# A nanobody at the edge of an MBL fold metallo-hydrolase

The nanobody studied here covers a patch near the C-terminal end of its target, an MBL fold metallo-hydrolase. Two strands and the loop between them form much of this surface, with a helical stretch alongside, and the patch mixes nonpolar side chains with several acidic ones. Every structure and outcome below is computed, and none comes from a measurement.

Target sequence: MKITWFGGTTVRVHLGGMILVVDAAGAPTGIDQAELLSGADRSVSLSSPDPSLSVIDPTGWRPRRVRRAIDENEREEPVELFLIGDGSLLIEAVGEPPLVLLCGPPPRFGRWADDSVLVMFGAGEEMAASATLLLDIARPRLIVLAAPESEVDPAISAIAEHLGGAGLVALETGLALEV

Starting nanobody: EVQLLESGGGLVQAGDSLRLSCAASGRTFSDYDMGWFRQAPGKEREFVAAINWDGDIKYYADSVKGRFTISRDNAKNTVYLQMNSLKPEDTAIYYCAAKLGSYYIRFSRAGDYDYWGQGTQVTVSS

Folding the sequences together gives this model.
Amino acid sequence: MKITWFGGTTVRVHLGGMILVVDAAGAPTGIDQAELLSGADRSVSLSSPDPSLSVIDPTGWRPRRVRRAIDENEREEPVELFLIGDGSLLIEAVGEPPLVLLCGPPPRFGRWADDSVLVMFGAGEEMAASATLLLDIARPRLIVLAAPESEVDPAISAIAEHLGGAGLVALETGLALEV
Amino acid sequence: EVQLLESGGGLVQAGDSLRLSCAASGRTFSDYDMGWFRQAPGKEREFVAAINWDGDIKYYADSVKGRFTISRDNAKNTVYLQMNSLKPEDTAIYYCAAKLGSYYIRFSRAGDYDYWGQGTQVTVSS
């Protein structure tokens, strides 16, 4: 998967052969909307989510069973989006680790967050608190901090001691993270 | 204690491809995160791409995403930069850099890298 952060909660994600843009309308001033949305297959808002998106309790969510998509052409979409918690998004695609965009109050963490790439936004204190709670109960693949440097630097210091085997990466606007 | 030597630079035309290599000599190359930086005449050094120690996390500057690919071969102690669709703006001295891998906070900060190569010149003519 590839993740590009544009500031705030605005991200462009390449995952499972799909291009998804999150919070395009809320992008910082100076971001070219046409360029941001160029080639996007879907656009979603975390603050005003489309009512047609599935809302789930992630503690009951299970990774879809491994199937040969060619052999079994399932009714399920190649990429599935689930609203979780209060403004967060769980994204699942075949052959990709689960992607979580964590915005606002976190959902209840559990083993569902294992092996995930988990992107956090917002204030450094809140990101550090959420990451510490997450790392107490789950083993994410990678924690990704998408916030200004003044929020990220203190959050990294608080999180680092709890990482175990999980990775930790800070995003910078316009740079592309490939996982 | 890591020594880095870049190679593969040269003069090419716009639209061409070029592959840079960075050979590391020293112990435990597989413990290091690797990065590529570049410096054009009269400009500050800028981040190009980075790859973590086991190769599963890569980071790219916006100006090169979709055109450049970083990779590594730990058996050969080598990091690569595949540069496709080259533009005159890509003209620069390209530097390989290394820092000890652990958890990684920021790939793009030159000051976090402890070891640097001498650089290789890439010139893209129109």

Residues are numbered sequentially along each chain, without an antibody numbering scheme. All mutations are in the binder, and every residue numbered above 126 belongs to the target. Each step is made from, and compared with, the best design so far, called the reference.

At the start, binder residues 57 to 60, in and just after CDR2, lie along the target strand around A176 and E178. CDR3 reaches the strand at A170, the loop at E172 and the helical stretch from E149 to L163.

## CDR3 and CDR2 along the strands

What do I105→M and S108→A do together in CDR3? The design ranks about the same, so the start remains the reference. I105 has a backbone hydrogen bond with target A170, whereas M105 bonds to the backbone of L168 and rests against G167 and V169. Meanwhile, alanine gives up the hydrogen bond from S108 to target E172. A gain and a loss may be cancelling, although the pair alone cannot show that.

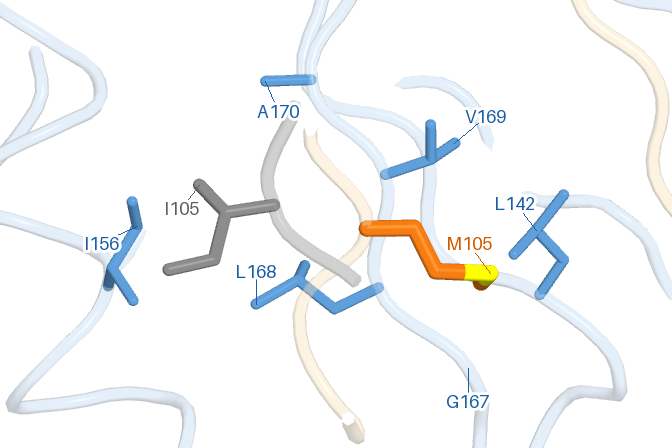
I105→M is shown with the old side chain in gray, the new one in orange and target residues, including G167, L168, V169 and A170, in blue. Dashes in these pictures mark polar contacts in a single prediction; the discussion ignores those that don't recur across predictions.

How does the design respond to K58→V with Y104→E? Computed binding goes down sharply, and the nanobody can no longer be placed reliably on the target. In the reference, K58 lies against target E178 and pairs with its backbone, while Y104 grazes L168. Removing a positive charge and adding a negative one plausibly suits this acidic surface poorly, but either mutation could be responsible.

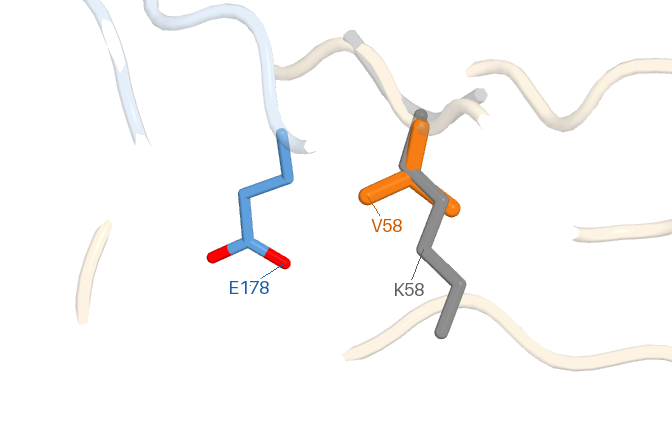
K58→V is shown with target E178.

What follows from D56→H and K58→N in CDR2? The pair ranks worse, and the nanobody shifts on the target. D56 only skirts target E178 and V179, but H56 hydrogen-bonds to the backbone of G165 and G167. N58 loses the backbone pairing with E178, and binder F47 and Y59 both come away from target L175. New contacts, including a salt bridge from binder K65 to E178, apparently fail to compensate, and binder D62 ends up near the like charge of E178.

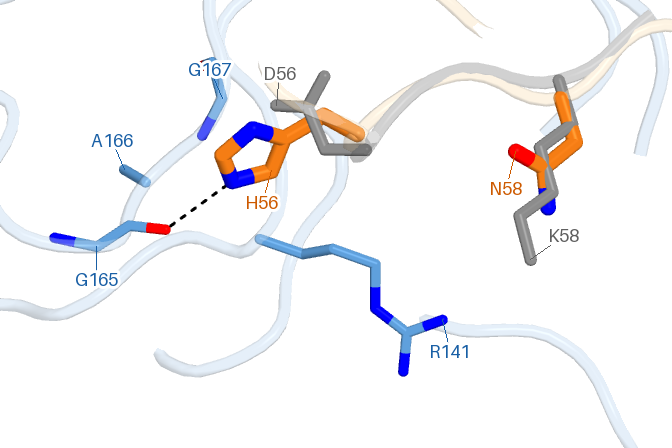
D56→H and K58→N are shown with target R141, G165, A166 and G167, with the old binder laid onto the new pose.

Does D56→S alone make a difference? Predicted affinity is essentially unchanged, and the mutation is not kept. Like aspartate, serine only brushes target E178 and V179, and it adds a faint contact with R141. Position 56 appears to sit at the rim, where its negative charge matters little.

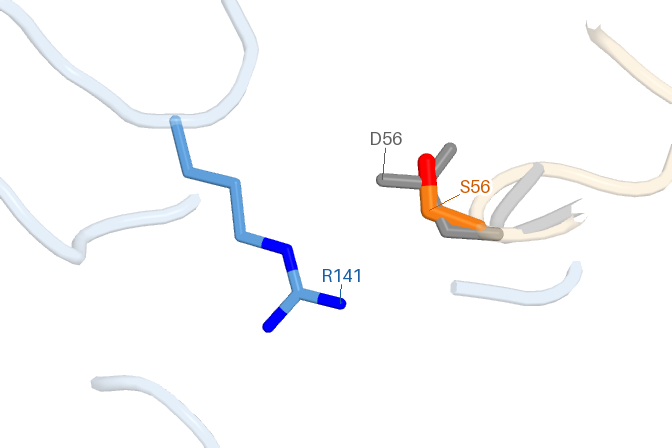
D56→S is shown with target R141.

And what of K58→Y by itself? It ranks far worse, with no dependable bound arrangement. This time the loss can be assigned to position 58. Tyrosine has the same backbone groups as lysine, so the pairing with target E178 seems to need help from the side chain. A flexible, positively charged lysine is a natural neighbor for glutamate, and a bulky neutral ring is probably a poor substitute.

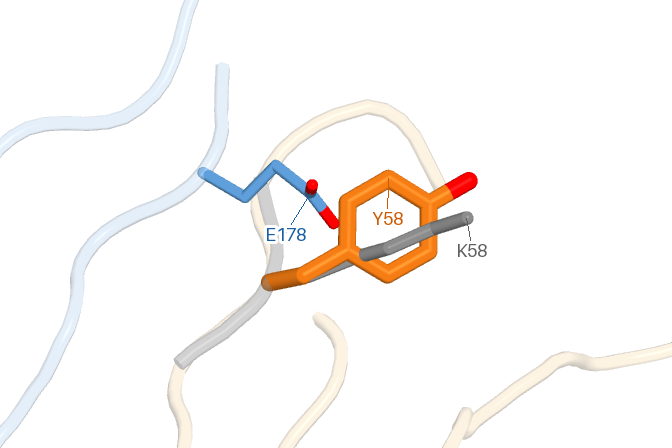
K58→Y is shown with target E178.

## CDR3 beside the helical stretch

How does Y104→R fare? The calculation disfavors it. Tyrosine's light contact with target L168 gives way to equally light contacts with I156 and S157. Next door, binder I105 gains packing against L168 but loses its backbone hydrogen bond with A170. Arginine finds no acidic partner in these largely nonpolar surroundings, and it may disturb the adjacent backbone.

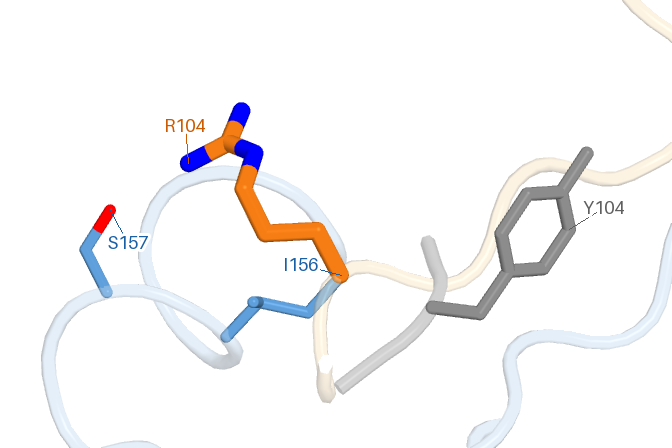
Y104→R is shown with target I156 and S157, with the old binder laid onto the new pose.

What happens with Y104→F and F107→L? Predicted affinity is higher, and both mutations enter the reference. Where tyrosine hardly reaches target L168, phenylalanine settles against I156, L168 and A170, between helix and strand. Dropping the hydroxyl plausibly lets the ring fit among these nonpolar groups. Position 107 has no lasting target contact before or after, so the contacts point to F104, although the two mutations are never separated.

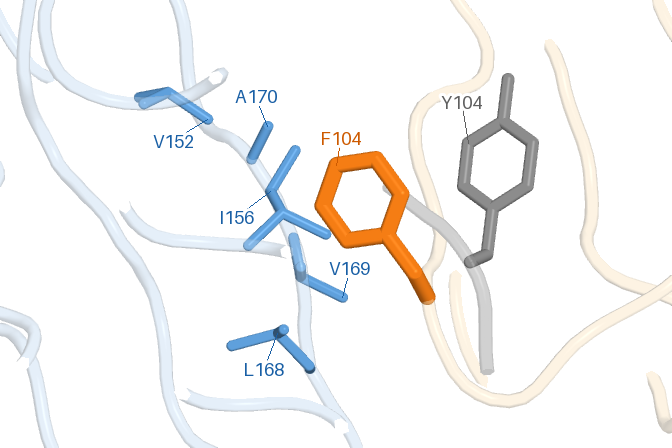
Y104→F is shown with target V152, I156, L168, V169 and A170.

What is the effect of R106→T? Computed binding goes down. In the reference, R106 forms a salt bridge with target D153 on the helix. The short, neutral threonine only grazes I156 and A170, and binder F104 also loses its packing against A170. The cost may come from both the missing charge pair and the looser fit nearby.

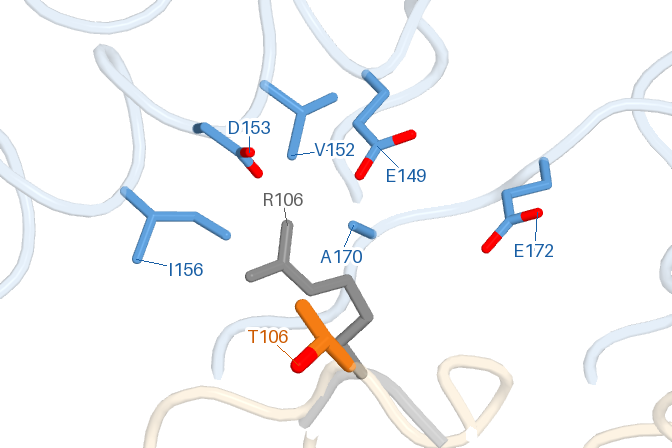
R106→T is shown with target residues including E149, D153, I156 and A170.

How do two lysines, Y103→K and R106→K, compare with the reference? They rank worse. K106 keeps the salt bridge with target D153 and adds one with E149. K103 retains the backbone bond that Y103 now makes with target L168, but trades ring packing against L163 for a hydrogen bond to the backbone of G164. Since the charge pairing survives, the lost ring is the likelier cause, though neither mutation is tested alone.

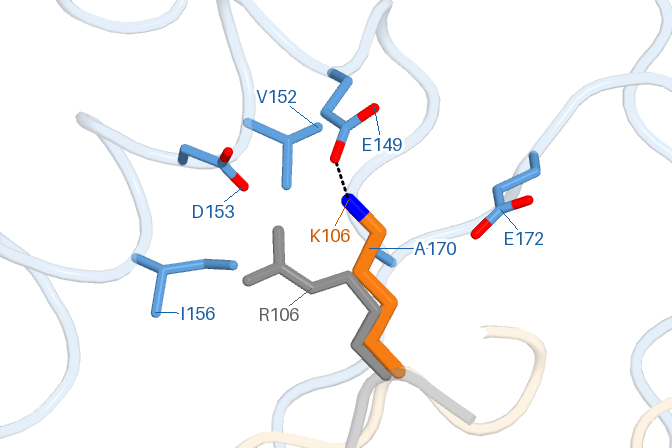
R106→K is shown with target residues including E149, D153 and E172.

What if Y103→K comes with S108→L instead? Predicted affinity is lower here too. K103 again exchanges target L163 for the backbone of G164. L108 lies against E172 and L175 but cannot make serine's hydrogen bond to E172. Elsewhere, binder Y59 loses its packing against L175, and target A170 loses both the packing of F104 and the backbone bond from I105. The added nonpolar contact does not appear to offset these losses.

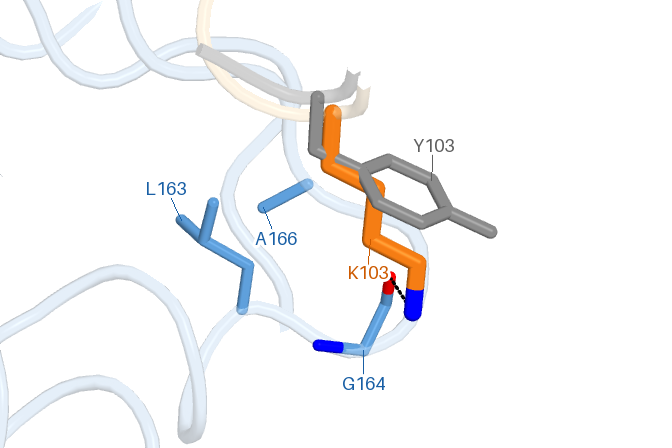
Y103→K is shown with target L163, G164 and A166.

## The terminal strand and the loop before it

Where do I57→S and Y59→K leave the design? It ranks far worse, and the calculation settles on no convincing complex. In the reference, I57 sits against target L142 and V179, while Y59 covers V169, L175 and L177 and hydrogen-bonds to the backbone of A170. A small polar residue and a charged one probably strip away much of the nonpolar surface that seats CDR2, though their individual shares are unknown.

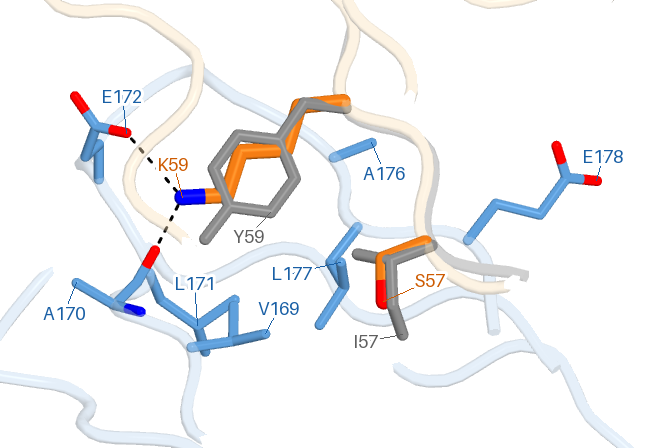
Y59→K and I57→S are shown with target residues including V169, A170, L171, L177 and E178.

What comes of K58→S with S108→T? Computed binding drops steeply. S58 keeps the backbone bond with target E178 but loses lysine's packing against it. T108 preserves the hydrogen bond to E172 and adds packing against E172 and L175. These modest changes do not explain so large a drop. The result for K58→Y casts suspicion on the missing lysine, without clearing threonine.

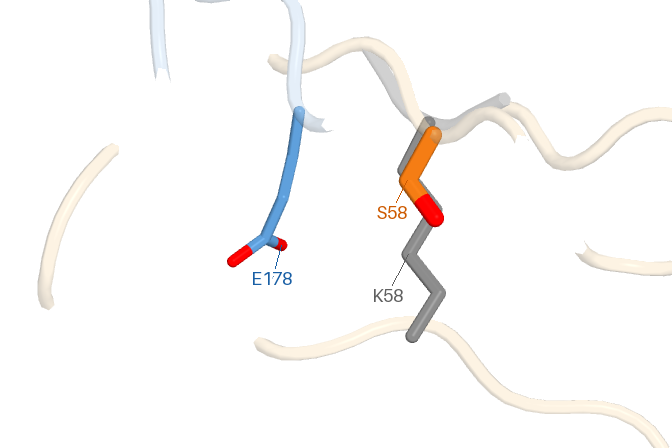
K58→S is shown with target E178.

How does the calculation treat Y103→T with S108→L? It strongly disfavors the pair. T103 keeps the backbone bond with target L168 but no longer lies against L163, and L108 again replaces the hydrogen bond to E172 with packing. Binder F104 and I105 once more lose their contacts with A170. Unlike K103, threonine gains no bond to G164, which may be why this pair fares worse than its lysine counterpart.

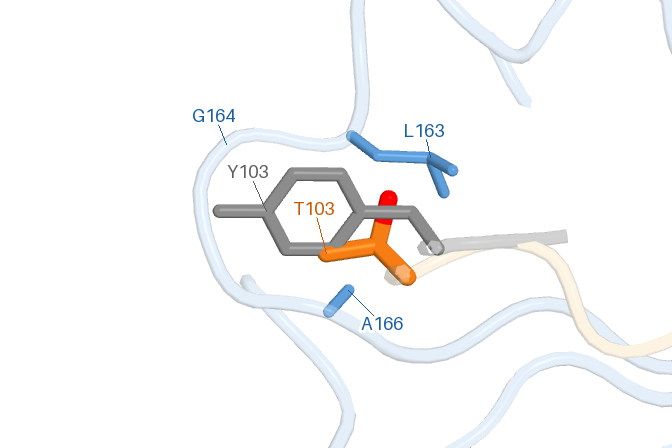
Y103→T is shown with target L163, G164 and A166.

What do Y59→F and R106→S do in combination? Predicted affinity stays about level, and the reference is unchanged. F59 remains against target V169 and L177 but loses L175 and the hydrogen bond to the A170 backbone. S106 gives up the salt bridge with D153, and binder I105 loses its bond with A170. New packing, of binder Y60 against E178 and F104 against V169, may compensate. Given the cost of R106→T, the contacts do not fully explain the tie.

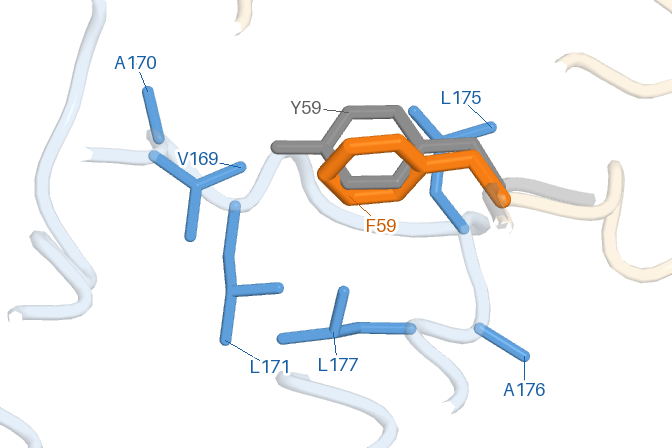
Y59→F is shown with target residues including V169, A170, L175 and L177.

## CDR3 on the inner strand

What does I105→M do on its own? Computed binding goes up, and M105 joins F104 and L107 in the reference. Methionine keeps the backbone bonds with target L168 and A170 and the packing against V169 that isoleucine now has, and it also reaches G167. Its longer, unbranched chain seems well suited to lying over a glycine, which has no side chain in the way. In the first step S108→A may have masked this benefit, but positions 104 and 107 also differed there.

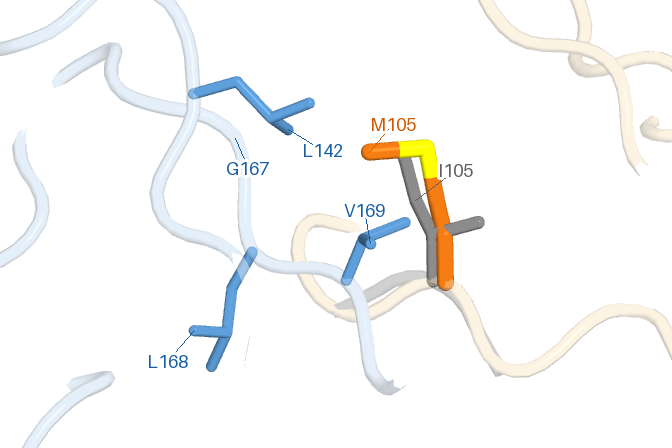
I105→M is shown with target L142, G167, L168 and V169.

How do Y103→W and S108→P fare together? The design ranks worse. Tryptophan extends tyrosine's packing against target A160 and L163 to I156 and L168, but loses the backbone bond with L168. Proline forfeits the hydrogen bond to E172. Binder M105 also comes away from G167 and V169, although Y60 gains contact with E178. Either the larger ring or the constrained proline could be pulling CDR3 out of line with the strand.

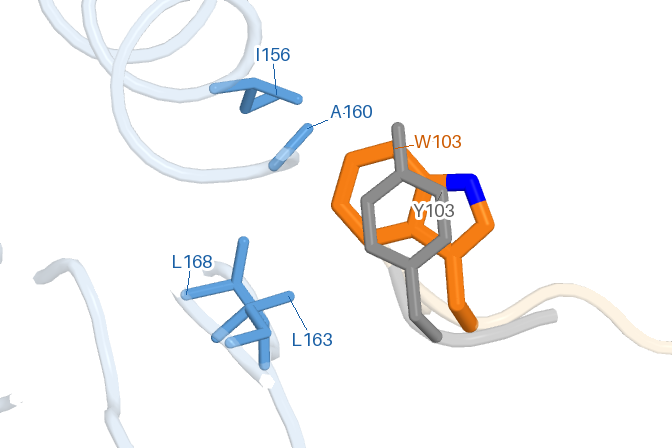
Y103→W is shown with target I156, A160, L163 and L168.

## The CDR2 flank and the periphery

What is the result of I57→A? Predicted affinity is lower. Isoleucine reaches the nonpolar side chains of target L142 and V179, while alanine reaches neither and only skims L177 and E178. As a single mutation, this suggests that nonpolar bulk at position 57 contributes in its own right.

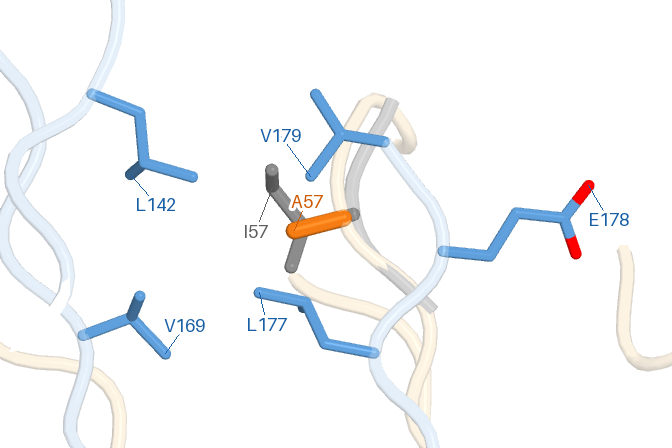
I57→A is shown with target L142, V169, L177, E178 and V179.

What happens when D56→S is paired with A110→L? The design ranks better, and both mutations are kept. S56 stays on the fringe of target E178 and V179, as aspartate does, and neither residue at 110 holds a steady contact with the target. The contacts therefore do not explain the gain. The neutral result for D56→S alone hints at a role for L110, but that step used an earlier reference.

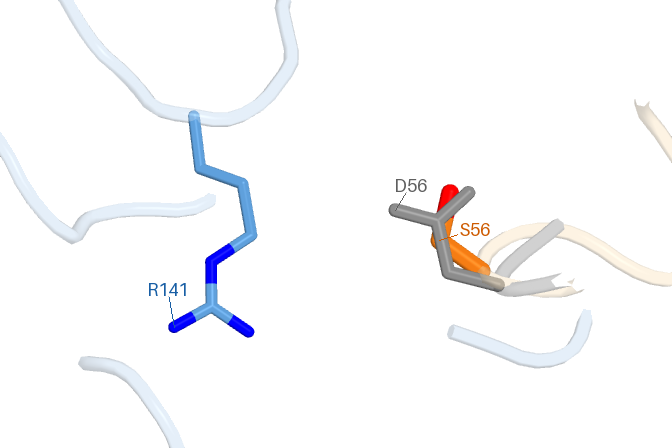
D56→S is shown with target R141.

## The interface as a whole

The best design overall carries D56→S, Y104→F, I105→M, F107→L and A110→L. It ranks far better than the start, and its interface is predicted with confidence.

Final nanobody: EVQLLESGGGLVQAGDSLRLSCAASGRTFSDYDMGWFRQAPGKEREFVAAINWDGSIKYYADSVKGRFTISRDNAKNTVYLQMNSLKPEDTAIYYCAAKLGSYFMRLSRLGDYDYWGQGTQVTVSS

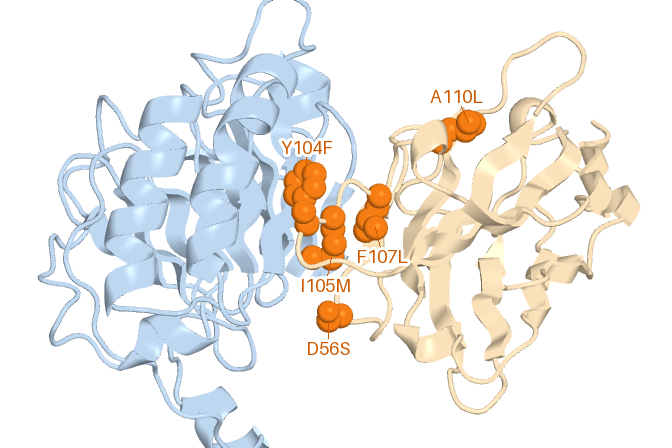
The whole final complex is shown with the target in pale blue, the binder in pale orange and the side chains that differ from the start as orange spheres.

The predictions favor a binder that pairs its backbone with both target strands and supports that pairing with well-matched side chains. Along the terminal strand, binder K58 and Y60 bond to E178 and A176. Lysine is preferred at 58, since every design that replaces it ranks lower. Beside it, the calculation favors a sizable nonpolar residue at 57 against L142 and V179. An aromatic ring at 59 covers the target leucines, with phenylalanine tolerated in the one pairing tried.

In CDR3, the favored set is tyrosine at 103 against target A160 and L163, phenylalanine at 104 among V152, I156, L168 and A170, and methionine at 105 over G167 and V169, with backbone bonds to L168 and A170 intact. Binder R106 and the untested R109 meet the acidic helix, though one design loses R106 without a net cost. Serine at 108 supplies a hydrogen bond to target E172, but is never varied alone.

The predictions argue against charge at 104, a small residue at 57 and the loss of lysine at 58. They also disfavor every combination that replaces Y103, even when it adds nonpolar contact with the target.